# Changing an antibody Fv against the chaperone SpaK

The starting design is an antibody Fv for which the model finds no settled position on its target, SpaK, a type III secretion system chaperone from Pararobbsia. All structures and binding outcomes here are predictions, and none has been measured.

Target: MHVDVVALLEEGLRMVGRESLISPGLEAHSTIALDFNDSASIMIDQIDGDIWFSATLEITDERWESAALAILECVSEQSEYIASRAPSIFKRPGLVDLYALVSENFLGDAEAFLSALEGFQARVHQLFEVIA

Starting design: VH: DVQLQESGPSLVKPSQTLSLTCSVTGDSVKGKLLSWIRKFPGNRLEYMGYVLSIRLIFYNPSLKSRISITRDTSKNQYYLDLNSVTTEDTATYYCANLAKAYWGQGTLVTVSA VL: DIVLTQSPATLSVTPGNSVSLSCRASQSVSDSLHWYQQKSHESPRLLIKYASESISGIPSRFSGSGSGTDFTLSINSVETEDFGMYFCQQRYDEPQTFGGGTKLEIK

In silico complex, binder last:
């Protein structure tokens, strides 16, 4: 199935009065990066028709250990816009990655897509605060 | 058919909190964008703010954090609270899904001593 | 905030004539400019979205044009049911704002 992620994002931003954020020349076949104040950037990728949201956060080993339960509580919470119901988390040296495959039910119109994106941003912000 | 209906008191005293409910019927679809708009005497419209179904909320800075927009999915309702009202808050209040062009009928709230 | 200035404030017209209503933005809003009609005791009704896109169920005598800062709503052959208030709205940048309105009244 072909999904026009750029069109979904643009229509969504227009709905909420944030059209000024739309950059000329966005293309559906490249990673789209969205920067949020006080939070990590969110990446949107389209791979073989699947739409992925992702974010990468910096974390020390000490903070990883001390916040482990809070991190688990954050990432185990379920969301309907995630196909697997909860995001995947990957720990790397000095970094943690959060990934979510967007459910097809949230790709059918811009209102649904924007709600999924804002849901993921909220989860990333929550994780950001937990590990700060 | 989707219907939005505002309800709440028609008269509020200065310094009190104005509380309104927007009831939704005919739709249980998730991801709904709900806006509150008010129309002052003299036909001036002001966009007050919005809520999405997940967590995105916007408040017009002109309302100086006096405003709260919330929802209750179990009752299929949205709420507007406006604190510390003055006579300048006298207006007709609308709830609307601007993406789908659905508007409630509006409710007149008068702020008077 | 983006200020939308509508002119004229009041427009008197004989049914059957055509009119143009102006909306000017204080800065570019691209094509993110929408037109509403509001009759007495009714809720606003969307007439035109994104400066010029038609809305299903709205008479074809309503049309919109413009981009950037200058926008026009045209009503070809005004009918008696068209009298009321007309508002423009921008959704380009937060907060969303409305124009002050143009009252269309019978001459």
């Amino acid at each position: 199935m072909h999904v026009d992620v750029v069109a979904l994002l643009e229509e969504g931003l227009r709905m909420v009065g944030r059209e000024s954020l739309i950059s000329p020349g966005l293309e559906a076949h490249s990673t789209i990066a969205l920067d949020f104040n006080d939070s990590a950037s969110i990446m949107i990728d389209q791979i073989d028709g699947d739409i992925w949201f992702s974010a990468t956060l910096e974390i020390t080993d000490e903070r990883w250990e001390s916040a482990a339960l809070a991190i688990l509580e954050c990432v185990s919470e379920q969301s309907e816009y995630i196909a697997s119901r909860a995001p995947s988390i990957f720990k790397r040296p000095g970094l943690v990655d959060l990934y979510a495959l967007v459910s097809e039910n949230f790709l059918g119109d811009a209102e649904a897509f924007l709600s999924a994106l804002e849901g993921f941003q909220a989860r990333v912000h929550q994780l950001f605060e937990v590990i700060a | 058919d989707v219907q939005l209906q505002e309800s709440g008191p028609s008269l509020v005293k200065p310094s009190q909190t104005l509380s309104l409910t927007c009831s939704v019927t005919g739709d249980s679809v998730k991801g709904k964008l709900l806006s509150w708009i008010r129309k002052f005497p003299g036909n001036r419209l002001e966009y007050m703010g919005y809520v999405l179904s997940i967590r995105l909320i916007f408040y017009n800075p002109s309302l100086k954090s006096r405003i709260s927009i919330t929802r209750d999915t179990s009752k299929n309702q949205y709420y507007l609270d406006l604190n510390s009202v003055t006579t300048e808050d006298t207006a007709t209040y609308y709830c609307a899904n601007l993406a789908k062009a659905y508007w409630g009928q509006g409710t007149l709230v008068t702020v008077s001593a | 905030d983006i200020v939308l200035t509508q002119s004229p404030a009041t427009l008197s017209v004989t049914p059957g004539n055509s009119v143009s209503l102006s909306c000017r933005a204080s800065q570019s809003v691209s094509d993110s400019l929408h037109w509403y009609q509001q009759k007495s005791h009714e809720s606003p009704r969307l007439l035109i979205k994104y400066a010029s896109e038609s809305i299903s169920g709205i008479p074809s005598r309503f049309s919109g044009s413009g981009s950037g800062t200058d926008f026009t709503l045209s009503i070809n052959s005004v009918e008696t049911e068209d009298f009321g208030m007309y508002f423009c709205q921008q959704r380009y940048d937060e907060p969303q704002t409305f124009g002050g309105g143009t009252k269309l009244e019978i001459k």

Numbering runs sequentially along each chain. Binder residues are marked VH or VL, and unmarked residues are the target's. Each trial is compared with the reference, the best design so far.

## Trial 1: VH Asn53, VL Arg30 and VL Phe96

Asparagine goes in place of VH Ser53, arginine in place of VL Ser30 and phenylalanine in place of VL Gln96. The old residues have no defined contacts.

Predicted binding is stronger, and this becomes the reference. VH Asn53 hydrogen-bonds to Ser115 and Glu118, VL Arg30 forms a salt bridge with Glu19, and VL Phe96 lies against Val16 and Gly17. Each suits its surroundings, though their shares cannot be separated.

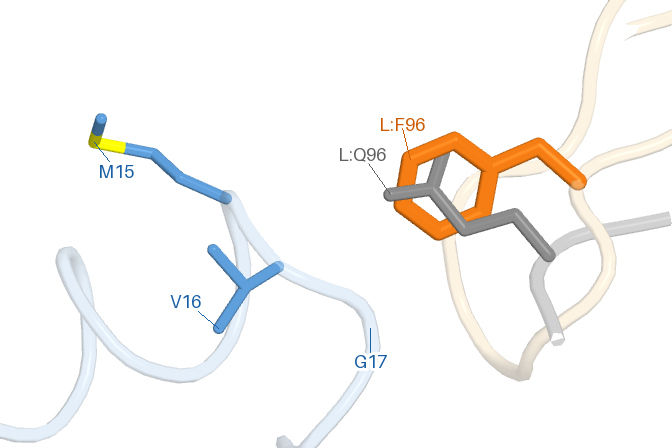
Phenylalanine (orange) in place of VL Gln96 (gray), with target residues Met15, Val16 and Gly17 in blue. Dashes in these pictures mark polar contacts in a single prediction; the text goes by what most predictions agree on, which may be fewer bonds.

## Trial 2: VH Ser53 and VH Asp55

Serine returns in place of VH Asn53, the partner of Ser115 and Glu118. Aspartate goes in place of VH Arg55, which pairs with Asp38, hydrogen-bonds to Glu118 and Gln121, and rests on Ala122 and His125.

The variant ranks far lower, with no reliable pose. Shortening one hydrogen-bonding side chain and adding negative charge near two target acids may both contribute.

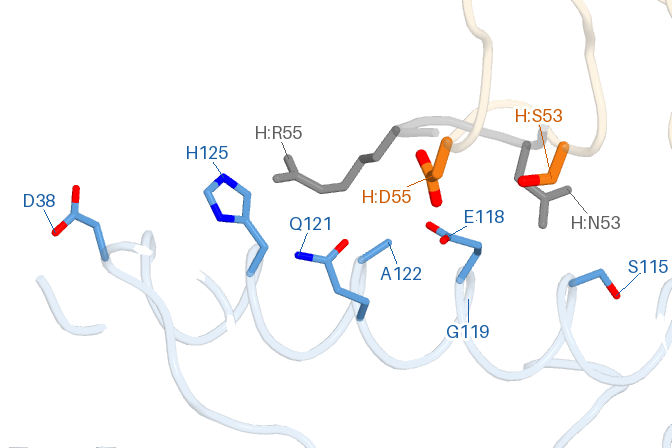
VH Asp55 and VH Ser53, with Asp38, Ser115, Glu118 and Gln121.

## Trial 3: VH Val99 and VL Glu50

Valine goes in place of VH Ala99, which touches Met15, and glutamate in place of VL Tyr50, which lies against Arg14.

Predicted binding is much weaker, and the placement is uncertain. Valine may crowd Met15, or glutamate's charge may be a poor substitute for a flat ring against arginine.

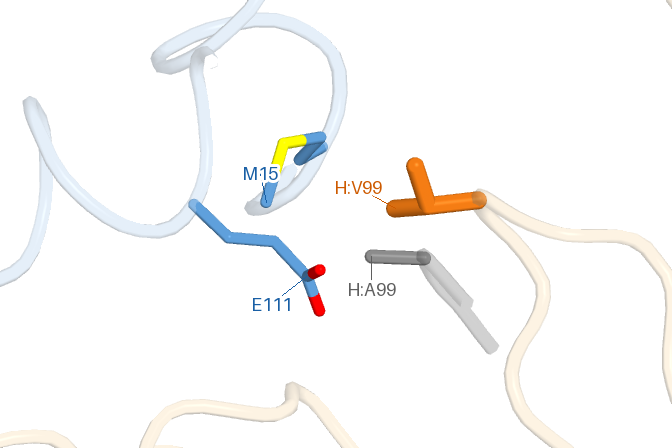
Valine in place of VH Ala99, with Met15 and Glu111.

## Trial 4: VH Arg52, VH Pro54 and VL Tyr96

This trial puts arginine in place of VH Leu52, which contacts Leu114 and Ser115, and proline in place of VH Ile54, whose backbone hydrogen-bonds to Glu118. Tyrosine goes in place of VL Phe96, on Val16 and Gly17.

The design ranks much lower and finds no stable position. Proline has no backbone NH to donate, and the other changes bring polar groups into largely nonpolar contacts. Any could be responsible.

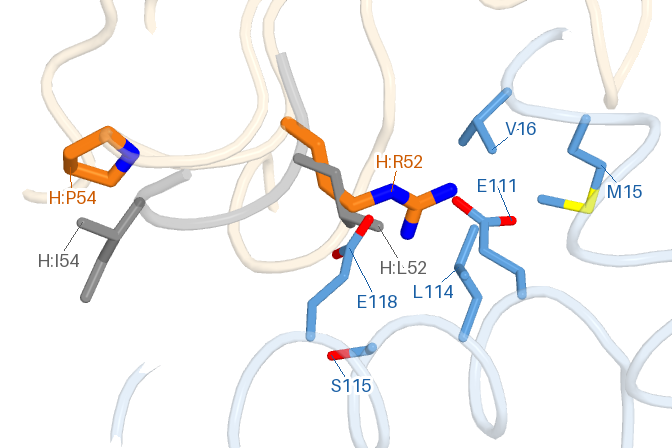
VH Arg52 and VH Pro54, with Leu114, Ser115 and Glu118.

## Trial 5: VH Ser31, VH Glu50 and VL Leu92

Serine goes in place of VH Gly31, which grazes Glu111 and Ser115. Glutamate goes in place of VH Tyr50, which covers Val16 and hydrogen-bonds to its backbone, and leucine in place of VL Tyr92, beside Glu19.

Predicted binding is far weaker, with no clear docking. Losing two aromatic contacts is a plausible cause.

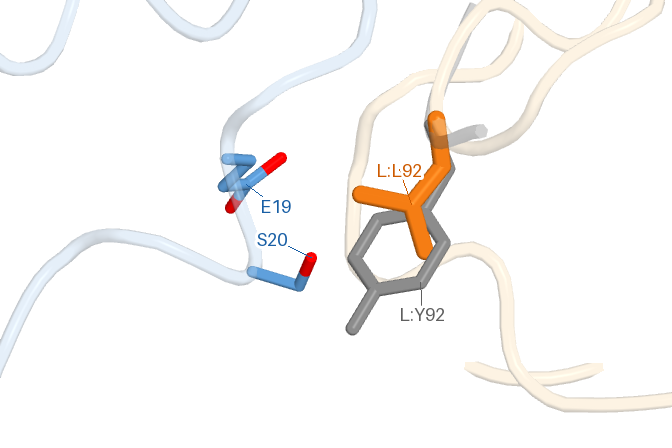
Leucine in place of VL Tyr92, laid onto the earlier pose, with Glu19 and Ser20.

## Trial 6: VH Lys55 and VL Leu50

Lysine goes in place of VH Arg55, which reaches Asp38 and the helix around Gln121, and leucine in place of VL Tyr50, on Arg14.

The pair ranks far lower and the pose is lost. Lysine keeps the charge but offers fewer hydrogen bonds, and leucine lacks a ring. Either difference may matter.

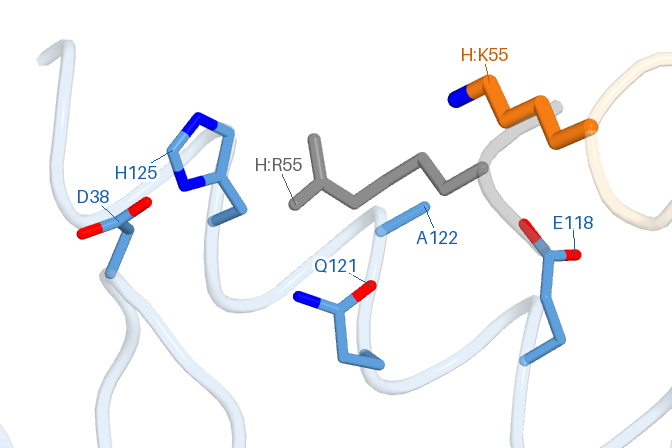
Lysine in place of VH Arg55, with Asp38, Glu118 and Gln121.

## Trial 7: VH Glu50, VH Glu52 and VL Asn50

Glutamate goes in place of both VH Tyr50, on Val16, and VH Leu52, on Leu114 and Ser115. Asparagine goes in place of VL Tyr50, on Arg14.

Much weaker binding is predicted, without a dependable pose. Carboxylates probably suit this hydrophobic patch poorly, especially with Glu118 nearby.

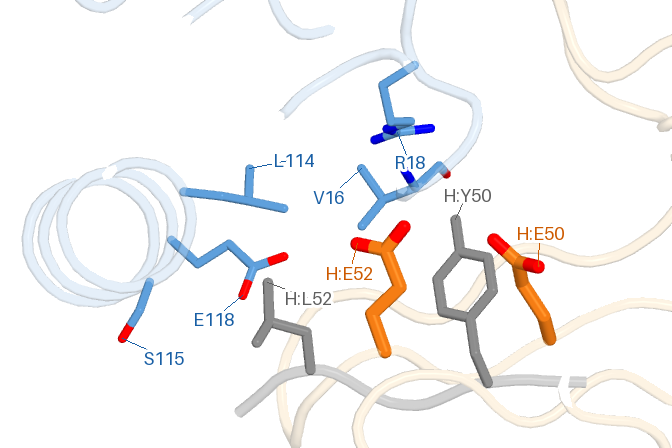
VH Glu52 and VH Glu50, with Val16, Leu114 and Glu118.

## Trial 8: VH Asn31

The only change is asparagine in place of VH Gly31, which just brushes Glu111 and Ser115.

It ranks higher and becomes the reference. VH Asn31 rests against Phe106 and Ser115 and hydrogen-bonds to the serine, apparently filling space that glycine leaves empty. The gain comes even though VH Asn53 loses its bond to Ser115 and VH Leu33 its contact with Met15.

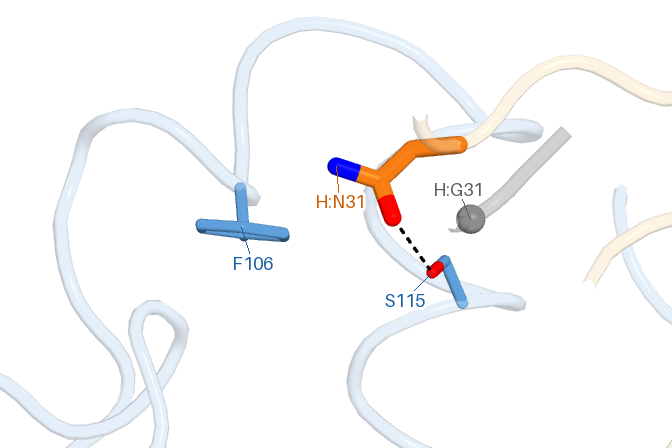
Asparagine in place of VH Gly31, with Phe106 and Ser115.

## Trial 9: VH Tyr31, VH Trp50, VH Trp52 and VL Ala96

Tyrosine goes in place of VH Asn31, on Phe106 and Ser115. Tryptophan goes in place of both VH Tyr50, on Val16, and VH Leu52, on Leu114 and Ser115. Alanine goes in place of VL Phe96, on Val16 and Gly17.

Predicted binding is far weaker, and no pose holds. The larger side chains may overfill the interface, while alanine may leave a gap.

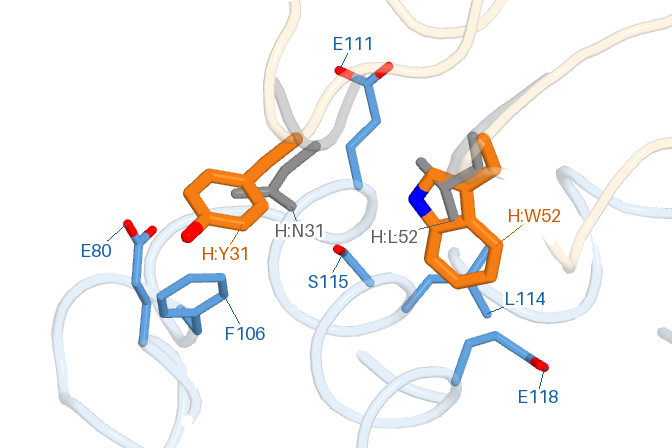
VH Trp52 and VH Tyr31, laid onto the earlier pose, with Phe106, Leu114 and Ser115.

## Trial 10: VH Gly50, VL Val50 and VL Asn92

Glycine goes in place of VH Tyr50, valine in place of VL Tyr50 and asparagine in place of VL Tyr92. These tyrosines touch Val16, Arg14 and Glu19, respectively.

The variant ranks much lower and its position is unresolved. The smaller residues probably cannot cover the same surface.

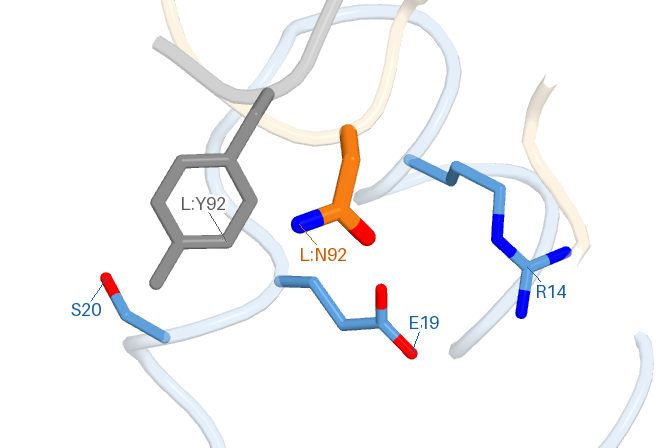
Asparagine in place of VL Tyr92, with Arg14, Glu19 and Ser20.

## Trial 11: VH Gly33, VH Ser97 and VL Glu96

Glycine goes in place of VH Leu33, which touches Val16 and bonds to Glu111 through its backbone. Serine goes in place of VH Asn97, another hydrogen-bond partner of Glu111, and glutamate in place of VL Phe96, on Val16 and Gly17.

Predicted binding is much weaker, with no credible pose. The changes likely strip hydrophobic cover from Val16 and loosen the hold on Glu111.

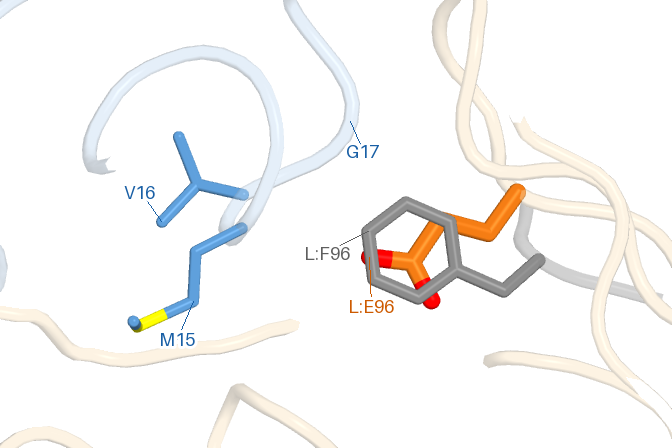
Glutamate in place of VL Phe96, with Met15, Val16 and Gly17.

## Trial 12: VH Asp55

Aspartate in place of VH Arg55 is now tried alone. In this reference, the arginine simply rests on Ala122.

The design ranks lower but stays docked. VH Asp55 hardly reaches Ala122, and its charge may be unwelcome on this acidic face.

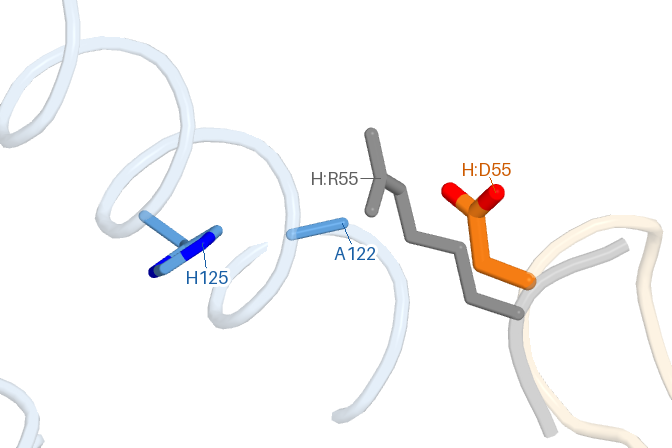
Aspartate in place of VH Arg55, with Ala122 and His125.

## Trial 13: VH Gly56

Glycine goes in place of VH Leu56, which lies against Leu114 and Glu118.

Predicted binding is far weaker and the pose becomes uncertain. This reference seems to need the leucine, for its packing or for the shape of the loop.

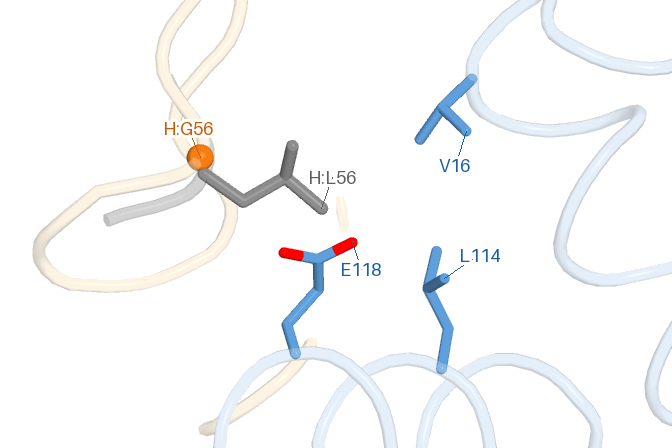
Glycine in place of VH Leu56, laid onto the earlier pose, with Val16, Leu114 and Glu118.

## Trial 14: VH Ile33, VH Trp34, VH Arg100 and VL Gly91

Isoleucine goes in place of VH Leu33, on Val16 and Glu111, and tryptophan in place of VH Leu34, which has no lasting target contact. Arginine goes in place of VH Lys100, which pairs with Asp109 and Glu111, and glycine in place of VL Arg91, which skims Arg14 and Gly17.

Stronger binding is predicted, and all four are carried forward. VH Ile33 touches Met15 and Glu111 and keeps the backbone bond, while VH Arg100 keeps both salt bridges. VH Trp34 makes no steady contact and VL Gly91 only faint ones. Elsewhere, VH Arg55 meets Glu118, and VL Tyr92 gains contact with Ser20 and a backbone bond to Glu19. A subtly improved fit is plausible, but no single change can be credited.

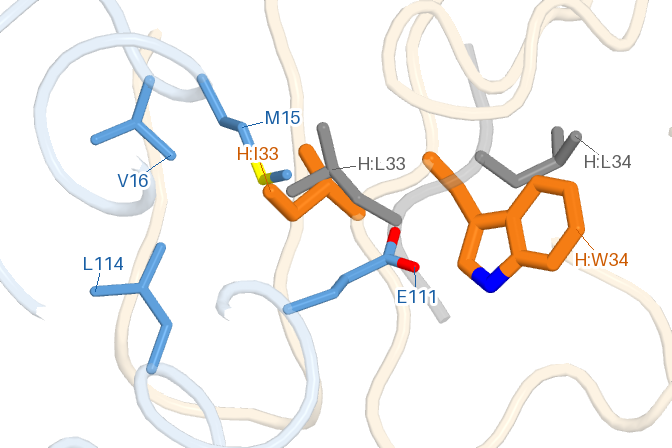
VH Ile33 and VH Trp34, with Met15, Val16 and Glu111.

## Trial 15: VH Pro32, VL Phe92 and VL Pro93

Proline goes in place of both VH Lys32, on Glu111, and VL Asp93, which lightly touches Gly17 and Ser20. Phenylalanine goes in place of VL Tyr92, on Glu19 and Ser20.

This ranks far lower, without a settled pose. The prolines may distort loops whose backbones bond to the target, though the lost hydroxyl could also matter.

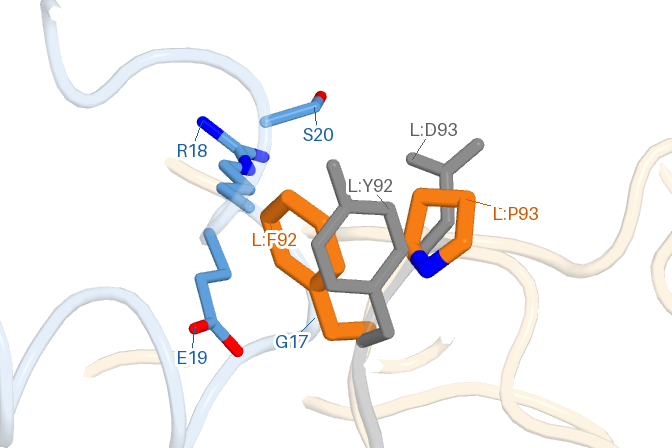
VL Phe92 and VL Pro93, laid onto the earlier pose, with Gly17, Glu19 and Ser20.

## Trial 16: VH Gly56 and VL Asn95

Glycine again goes in place of VH Leu56, which now rests only on Glu118. Asparagine goes in place of VL Pro95, which has no steady target contact.

The design ranks higher and becomes the reference. VH Gly56 scarcely touches Glu118, and VL Asn95 makes no lasting contact. VH Asn31 regains its bond to Ser115 and VH Leu52 meets Glu118, while VH Ile54 and VH Arg55 lose their backbone bonds to that glutamate. These contacts do not clearly explain the gain. The contrast with trial 13 suggests that the cost of glycine depends on the other changes present.

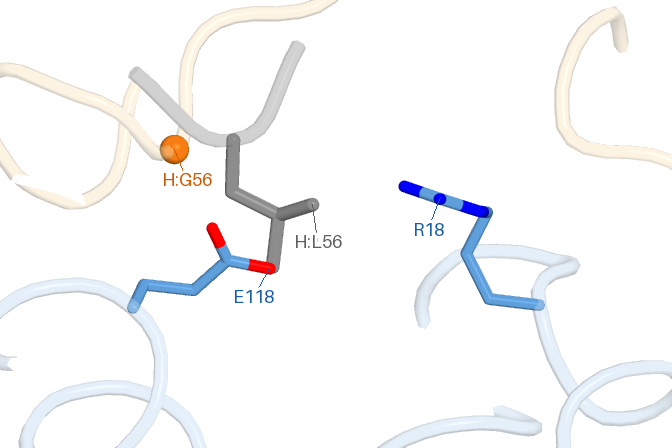
Glycine in place of VH Leu56, with Arg18 and Glu118.

## The final design

The design from trial 16 is the best overall. It ranks far higher than the start and has a confidently modelled interface.

Final design: VH: DVQLQESGPSLVKPSQTLSLTCSVTGDSVKNKIWSWIRKFPGNRLEYMGYVLNIRGIFYNPSLKSRISITRDTSKNQYYLDLNSVTTEDTATYYCANLARAYWGQGTLVTVSA VL: DIVLTQSPATLSVTPGNSVSLSCRASQSVRDSLHWYQQKSHESPRLLIKYASESISGIPSRFSGSGSGTDFTLSINSVETEDFGMYFCQQGYDENFTFGGGTKLEIK

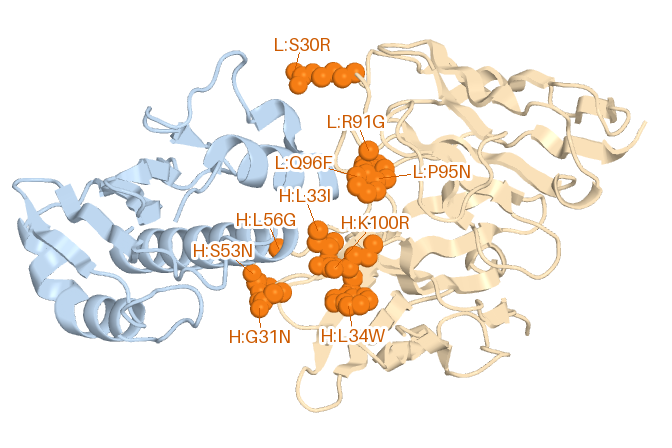
The final complex, with the target pale blue, the binder pale orange and side chains that differ from the start as orange spheres.

## What SpaK wants from a binder

The predictions favor moderately sized hydrophobic and aromatic side chains over Met15, Val16 and Leu114, supplied by VH Ile33, VH Tyr50, VH Leu52, VH Ala99 and VL Phe96. Tyrosines at VL 50 and VL 92 cover Arg14 and Glu19.

Around this core, they favor complementary charge: VH Arg100 with Asp109 and Glu111, VH Lys30 with Glu80, VL Arg30 with Glu19, VL Asp31 with Arg14 and VL Glu94 with Arg18. Asparagines at VH 31 and VH 97 hydrogen-bond to Ser115 and Glu111. Single changes support asparagine over glycine at VH 31 and arginine over aspartate at VH 55.

The predictions disfavor acids on the hydrophobic patch, loss of its aromatic cover, extra bulk at VH 31, 50 and 52, and new prolines in the contact loops, although this evidence comes from combined changes. Glycine at VH 56 is favored only alongside the later changes.